Mutations in a nanobody designed against Treponema GrdX

The target was the GrdX protein from Treponema: MQKDSQTNKRLIITNNPKVKTFYEEDRTGLKNRYELKFLDSRDEVFKTVRDLIHSNWKLLNHAMAGNIPLHKHPYRSMALEQQENLDTNSLILWESAMERVKRGKTPPYPDDVLEDFQELDYNLFSGSVKF

The starting nanobody, numbered sequentially rather than by an antibody scheme, was: QVQLVESGGGLVQPGGSLRLSCAASGFPIEFYNMNWVRQPPGKGLEWVSGINWLTDKETYADSVEGRFTIIRDNDKKMVYLQMTSLKTEDTAVYYCAKDRGHFSRNPGGPSYIDSEGQGTQVTVSS

Computed backbone of the complex, before any changes:
């Protein structure tokens, strides 16, 4: 009846190269619990996470963490866990995050600003993800 | 090269008003937090005000909150400090300052300030 917690699949969905490197280096053993899907853009992350929630995946970290308006942050990193049923809390939270992203456009940033955004997203993600 | 040129200082009576200007060049001001700091006679630097480049949130030292307003104009590459209800303790050399990186770890603190100009003298006296 109950799935074994070690058999519940977990995913990392990210467009952040620093999170991809963190996963690939595997210093914390993330590959034991997670698979990673690296996407080209934050918008693809939002769409992919939405589709996963509708396929019964639950968010493991907060969709709106941090102090930066979502539409201005070009990176997003989410951890998800497969469930038996749709997780309504994840759905409500993610739909709210998607609405906030649509409130504006992400400005074109120079590479050094993009690097700093990558570090911000990475620090938040690495501090919240369960190993 | 980063250049910050302050102007608009002068002699003013208590209760008066003054607007300081800072002309910025050599860096893309729109991606940096900008600050005003001051050095009163015989004292070290103290932070006065800052503005966040991403959110436009303004912050102020307790001693000036409600009396001073920081303003940024990215198109003209200018930062201003509108000062009102001036007090004798506001007497100082005022400097415009740029944060070191694009994101400050301590908004309102001087530890991440990278560059500042030559300053402009404000004297508040009867």
């Amino acid at each position: 009846m109950q799935k074994d917690s070690q058999t519940n699949k977990r995913l990392i969905i990210t467009n952040n190269p620093k999170v991809k490197t963190f996963y690939e280096e595997d210093r914390t053993g993330l590959k034991n619990r997670y698979e990673l899907k690296f996407l080209d853009s934050r918008d693809e992350v939002f769409k992919t996470v939405r589709d996963l929630i509708h396929s019964n995946w639950k968010l493991l970290n907060h969709a709106m963490a941090g102090n930066i308006p979502l539409h201005k942050h070009p990176y997003r990193s989410m951890a998800l866990e497969q469930q038996e049923n749709l997780d309504t809390n994840s759905l409500i939270l993610w739909e709210s995050a998607m609405e906030r992203v649509k409130r504006g456009k992400t400005p074109p940033y120079p590479d050094d600003v993009l690097e700093d955004f990558q570090e911000l997203d990475y620090n938040l993600f690495s501090g919240s993800v369960k190993f | 090269q980063v250049q910050l040129v302050e102007s608009g200082g002068g002699l003013v009576q208590p209760g008066g008003s003054l607007r300081l200007s800072c002309a910025a060049s050599g860096f893309p001001i729109e991606f940096y937090n900008m600050n005003w700091v001051r050095q009163p006679p015989g004292k070290g630097l103290e932070w006065v005000s800052g503005i966040n480049w991403l959110t436009d949130k303004e912050t102020y030292a307790d001693s000036v909150e409600g009396r001073f307003t920081i303003i940024r104009d990215n198109d003209k590459k200018m930062v201003y400090l509108q000062m009102t209800s001036l007090k004798t303790e506001d007497t100082a050399v005022y400097y415009c300052a740029k944060d070191r990186g694009h994101f400050s770890r301590n908004p309102g603190g001087p530890s991440y300030i990278d560059s500042e100009g030559q300053g402009t003298q404000v004297t508040v006296s009867s």

Every structure described here, and every gain, loss or tie, was computed rather than measured.

The first step changed the nanobody's phenylalanine 31 to tyrosine and histidine 102 to arginine, and the result scored above the start. Tyr31 kept the packing against target Pro110 and Val113 and added target Tyr109. His102 had hydrogen-bonded to target Asp112, whereas the longer, positively charged Arg102 formed salt bridges with both Asp112 and Asp116, a helical turn apart. Either mutation could have supplied the gain, and both entered the baseline, the design on which the next step built.

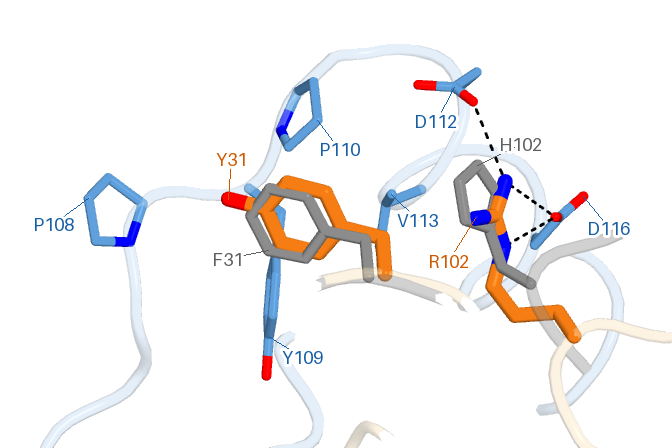
Histidine 102 to arginine and phenylalanine 31 to tyrosine near target Tyr109, Asp112 and Asp116, with old side chains gray, new ones orange and target residues blue. These views use one predicted model apiece and draw its polar contacts as dashes; a bond that most other predictions lack is treated as absent in the text.

Step two combined leucine 54 to isoleucine, glycine 109 to aspartate and proline 110 to leucine in the nanobody. The modelled interaction got stronger. Like leucine, Ile54 lay against target Ile68, Lys72 and Phe117 and made a backbone hydrogen bond to Lys72. Nanobody positions 109 and 110 had no lasting target contact before or after, so the contacts did not explain the gain. All three mutations were kept.

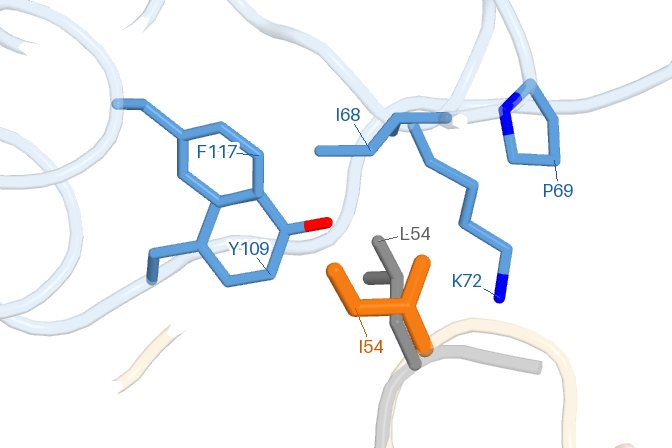
Leucine 54 to isoleucine beside target Ile68, Lys72 and Phe117.

Step three, glycine 101 to arginine, scored above the baseline and was carried forward. Neither residue consistently touched the target. Arginine may have restrained the nanobody's third binding loop or added useful charge near the target's aspartates, but no direct contact accounted for the result.

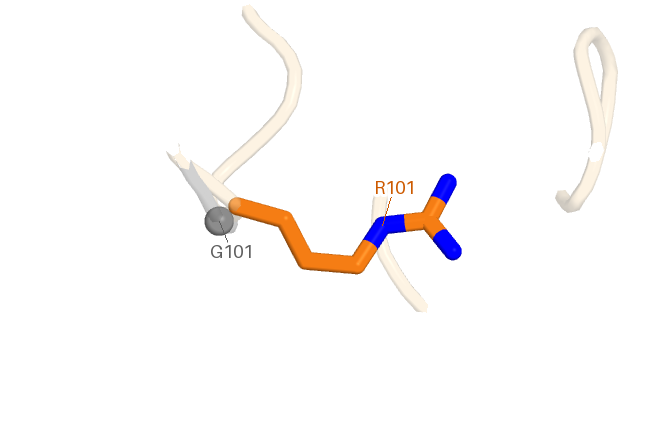
Glycine 101 to arginine, with no target residue close enough to draw.

Changing arginine 102 to methionine in step four was expected to hurt badly. The variant could not be placed reliably on the target, and the baseline stood. Methionine is long and flexible but uncharged, which suggested that packing alone could not replace the salt bridges to target Asp112 and Asp116.

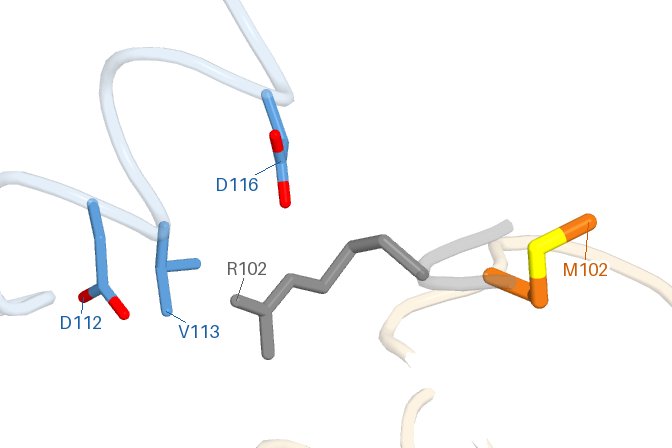
Arginine 102 to methionine beside target Asp112, Val113 and Asp116.

Step five took arginine 102 to tyrosine and scored far below the baseline. Tyr102 made no stable target contact. Its neighbour Arg101 took over the salt bridges to target Asp112 and Asp116 and the packing against Val113, while nanobody Trp53 lost contact with target Tyr109. The loop seemed to have rearranged to keep an arginine on the aspartates, at a cost elsewhere. The mutation was dropped.

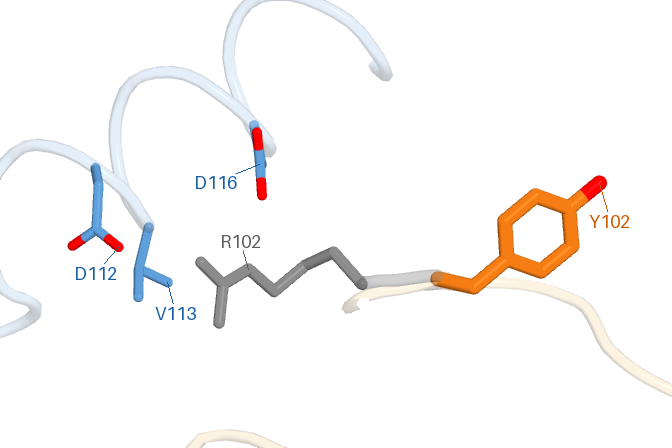
Arginine 102 to tyrosine with target Asp112, Val113 and Asp116.

With arginine 102 to threonine in step six, the modelled interaction became much weaker. The short, polar Thr102 did not engage the target. Once more nanobody Arg101 paired with both aspartates and Trp53 parted from target Tyr109. Salt bridges made from the adjacent position were apparently a poor substitute, and Arg102 stayed.

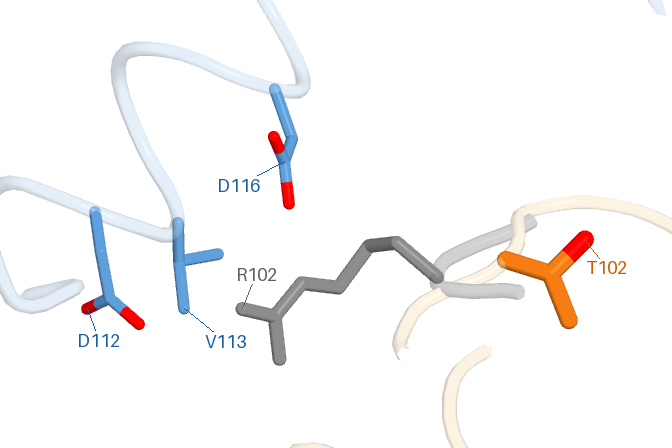
Arginine 102 to threonine near target Asp112, Val113 and Asp116.

Step seven changed phenylalanine 103 to methionine, which scored far below the baseline. Phe103 had nestled among target Ile68, Asp116, Phe117 and Leu120. Met103 retained Asp116 and Phe117 but lost Ile68 and Leu120. Although hydrophobic, a thin, flexible chain probably could not span this patch as the broad ring did, and it was not adopted.

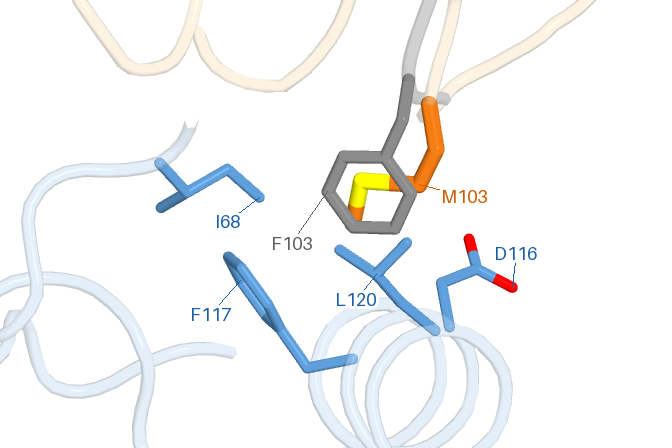
Phenylalanine 103 to methionine among target Ile68, Asp116, Phe117 and Leu120.

In step eight, phenylalanine 103 to tyrosine was expected to hurt severely, and it was set aside. No dependable binding geometry emerged. Tyrosine keeps the ring and adds only a hydroxyl, so the largely nonpolar site around target Ile68, Phe117 and Leu120 may have lacked room or a hydrogen-bond partner for that group.

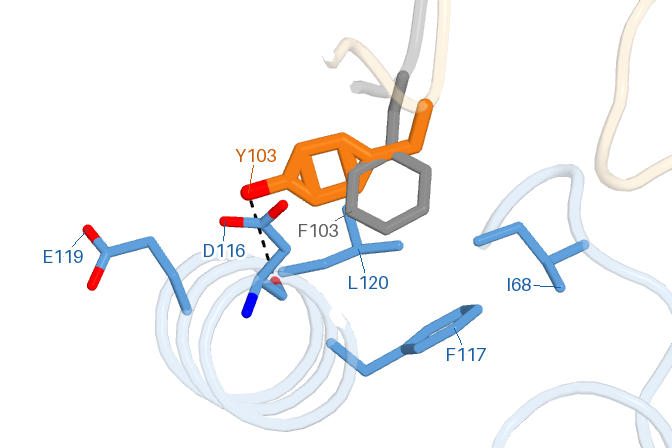
Phenylalanine 103 to tyrosine with target Ile68, Asp116, Phe117, Glu119 and Leu120.

Step nine brought together tyrosine 31 to glycine, threonine 55 to alanine and arginine 102 to asparagine. The modelled interaction weakened sharply, and the nanobody's placement became uncertain. The mutations removed the ring that had met target Tyr109, Pro110 and Val113, trimmed the side chain resting on target Pro69, and took away the charge facing the aspartates. Their separate costs could not be told apart, and none was kept.

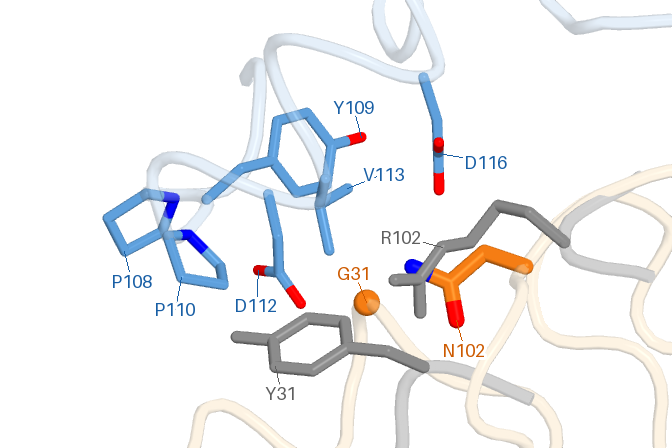
Arginine 102 to asparagine and tyrosine 31 to glycine near target Tyr109, Pro110, Asp112 and Asp116.

Tryptophan 53 to proline, arginine 102 to asparagine and phenylalanine 103 to methionine made up step ten, which scored far below the baseline and was discarded. Trp53 had covered target Tyr109, Val113 and Phe117, a surface that the small proline ring was unlikely to match. With two other contact residues also changed and no trustworthy model of the complex, its share of the loss remained unknown.

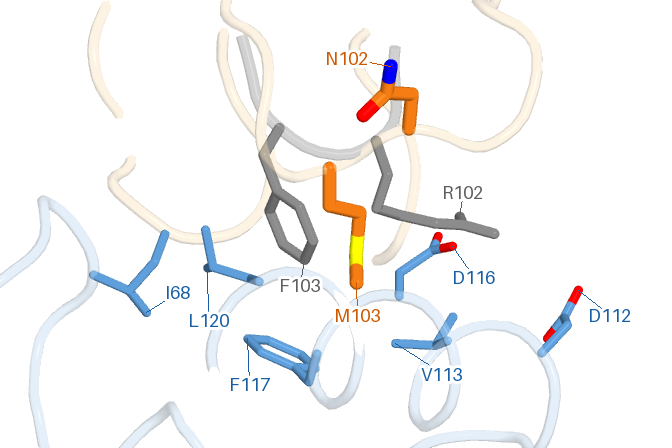
Phenylalanine 103 to methionine and arginine 102 to asparagine near target Asp112, Asp116, Phe117 and Leu120.

Step eleven changed tyrosine 31 to leucine, tryptophan 53 to phenylalanine and isoleucine 54 to tryptophan. Together they were expected to hurt greatly, and no clear binding mode was found. The new residues were all hydrophobic, but smaller where they faced target Tyr109 and Val113 and bulkier beside Ile68 and Lys72. Shape therefore seemed to matter at one or more of these sites. The baseline was retained.

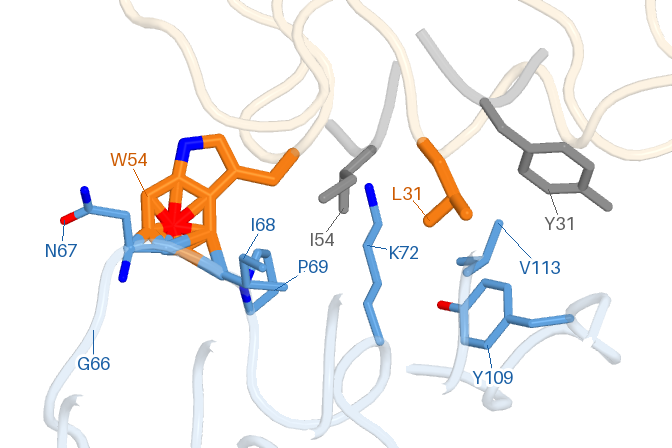
Isoleucine 54 to tryptophan and tyrosine 31 to leucine near target Ile68, Lys72, Tyr109 and Val113.

In step twelve, the nanobody mutations isoleucine 54 to leucine and isoleucine 113 to leucine scored about level with the baseline. In the current baseline, Ile54 touched target Ile68 and Lys72 but no longer Phe117. Leu54 regained Phe117 and kept the rest, including the backbone hydrogen bond, while nanobody position 113 had no steady contact in either form. Position 54 appeared to accept either isomer, and the baseline was left unchanged.

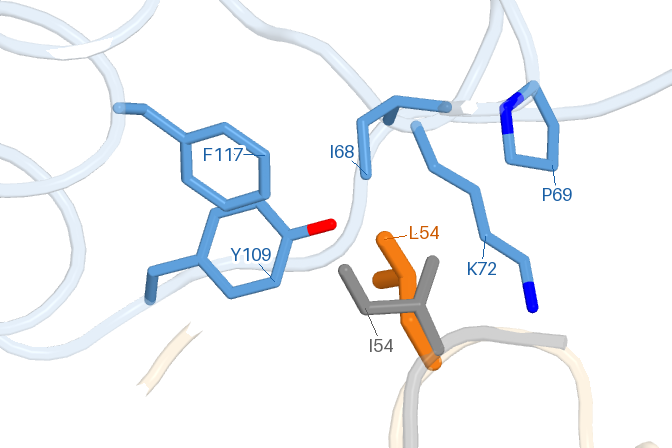
Isoleucine 54 to leucine beside target Ile68, Lys72 and Phe117.

Step thirteen, arginine 102 to serine, made the modelled interaction far weaker and was not kept. The prediction did not settle on a convincing complex. Serine can form hydrogen bonds, but it presumably lacked the reach and charge to hold target Asp112 and Asp116 together.

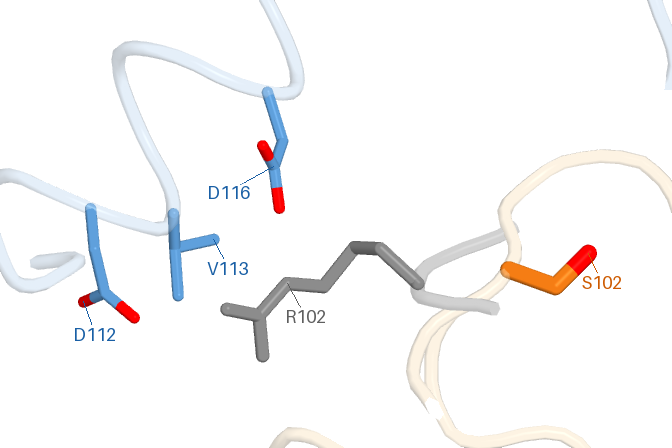
Arginine 102 to serine beside target Asp112, Val113 and Asp116.

Step fourteen paired tyrosine 31 to isoleucine with phenylalanine 103 to isoleucine and scored far below the baseline. Its docking was too uncertain to yield contacts. Branched side chains may have been unable to reproduce the flat ring packing around target Pro110 or Phe117, although neither mutation was isolated. Both aromatic residues stayed.

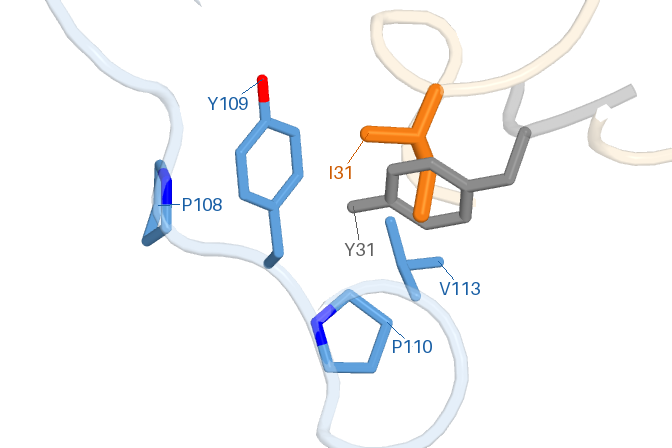
Tyrosine 31 to isoleucine near target Pro108, Tyr109, Pro110 and Val113.

Phenylalanine 103 to serine, in step fifteen, was expected to hurt a great deal and was rejected. The nanobody had no well-defined position on the target. A small polar side chain would leave target Ile68, Phe117 and Leu120 largely uncovered, and together with the methionine and tyrosine results this pointed to a site closely fitted to phenylalanine.

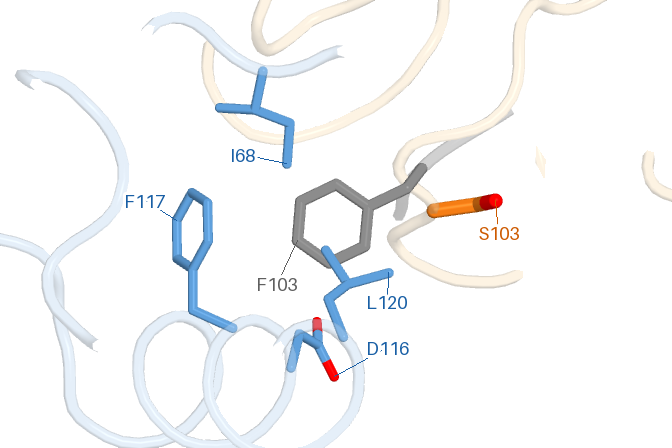
Phenylalanine 103 to serine among target Ile68, Asp116, Phe117 and Leu120.

Step sixteen introduced tyrosine 31 to leucine and arginine 102 to glutamine, and the modelled interaction got much weaker. No reliable complex was predicted, and neither mutation was retained. Neutral glutamine cannot form salt bridges with the target's aspartates, which might alone have explained the drop, so the step said little about Leu31.

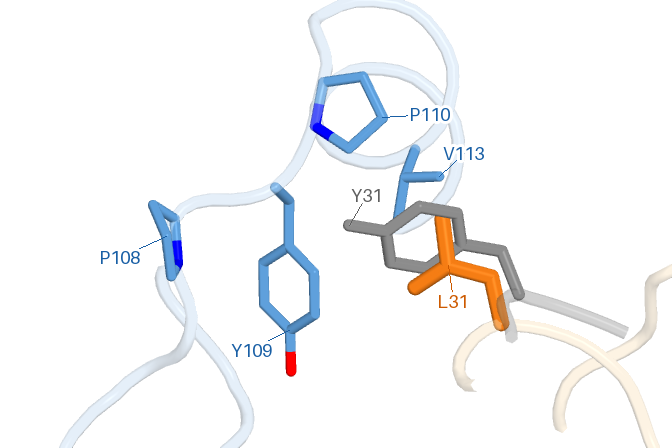
Tyrosine 31 to leucine with target Pro108, Tyr109, Pro110 and Val113.

Step seventeen returned arginine 102 to histidine. It scored below the baseline, though by less than the other replacements there. Unlike in the starting design, His102 held no lasting target contact. Nanobody Arg101 instead engaged target Asp112, Val113 and Asp116, and Trp53 lost target Tyr109. Tyrosine had produced the same shift, so the contacts did not explain the milder penalty. Arg102 was kept.

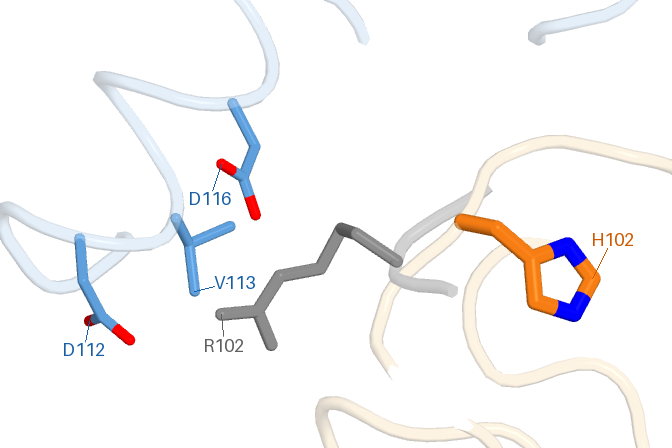
Arginine 102 to histidine near target Asp112, Val113 and Asp116.

In step eighteen, tyrosine 31 to isoleucine and isoleucine 54 to glutamate were expected to hurt heavily, and the binding arrangement was left in doubt. Glutamate might seem a partner for target Lys72, but Ile54 had met that residue through packing and a backbone hydrogen bond. A charge beside target Ile68, the loss of the Tyr31 ring, or both could have been responsible. The pair was dropped.

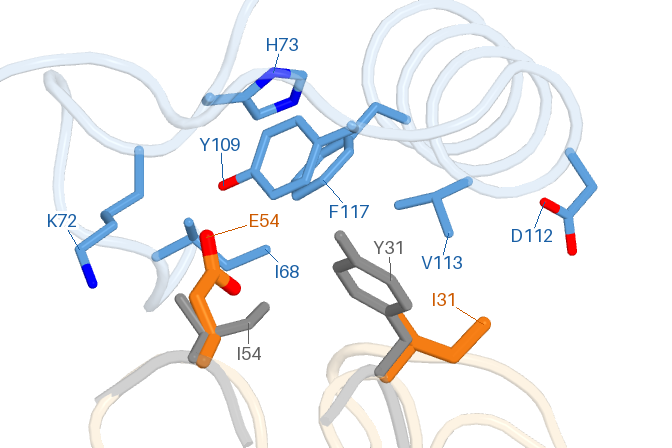
Tyrosine 31 to isoleucine and isoleucine 54 to glutamate, laid onto the baseline's pose, near target Ile68, Lys72, Tyr109 and Val113.

The best design overall was the baseline reached in step three: QVQLVESGGGLVQPGGSLRLSCAASGFPIEYYNMNWVRQPPGKGLEWVSGINWITDKETYADSVEGRFTIIRDNDKKMVYLQMTSLKTEDTAVYYCAKDRRRFSRNPGDLSYIDSEGQGTQVTVSS

It carried the new nanobody residues Tyr31, Ile54, Arg101, Arg102, Asp109 and Leu110. It scored far above the start, and its interface was predicted with moderate confidence.

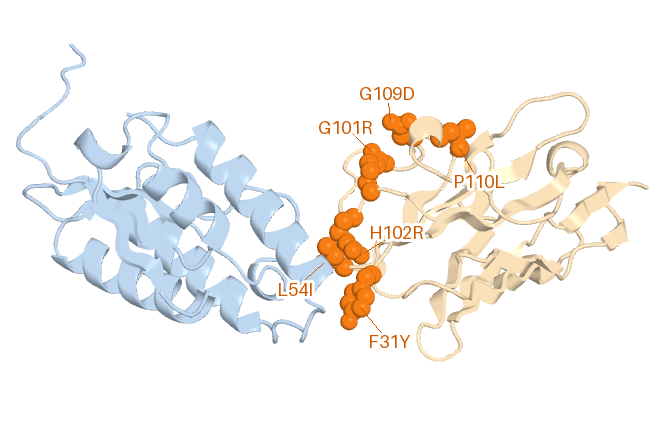
The whole final complex, with the target pale blue, the nanobody pale orange and side chains that differ from the start as orange spheres.

The predictions favored a binder that met the target's helix with positive charge and an adjacent aromatic ring. The firmest evidence was for nanobody Arg102, bridging target Asp112 and Asp116, and Phe103, set against target Ile68, Phe117 and Leu120. Arg101 was expected to help alongside Arg102 but did not replace it. The favored design also placed Tyr31 and Trp53 over target Tyr109 and Val113, Thr55 on target Pro69, and an aliphatic residue at position 54, apparently either isoleucine or leucine, against target Ile68 and Lys72. Those preferences were less certain because the positions were changed only in combination. The predictions argued against giving up arginine at 102 or making even a conservative substitution at 103 and, more tentatively, against shrinking the aromatics at 31 and 53 or putting a bulky or acidic side chain at 54.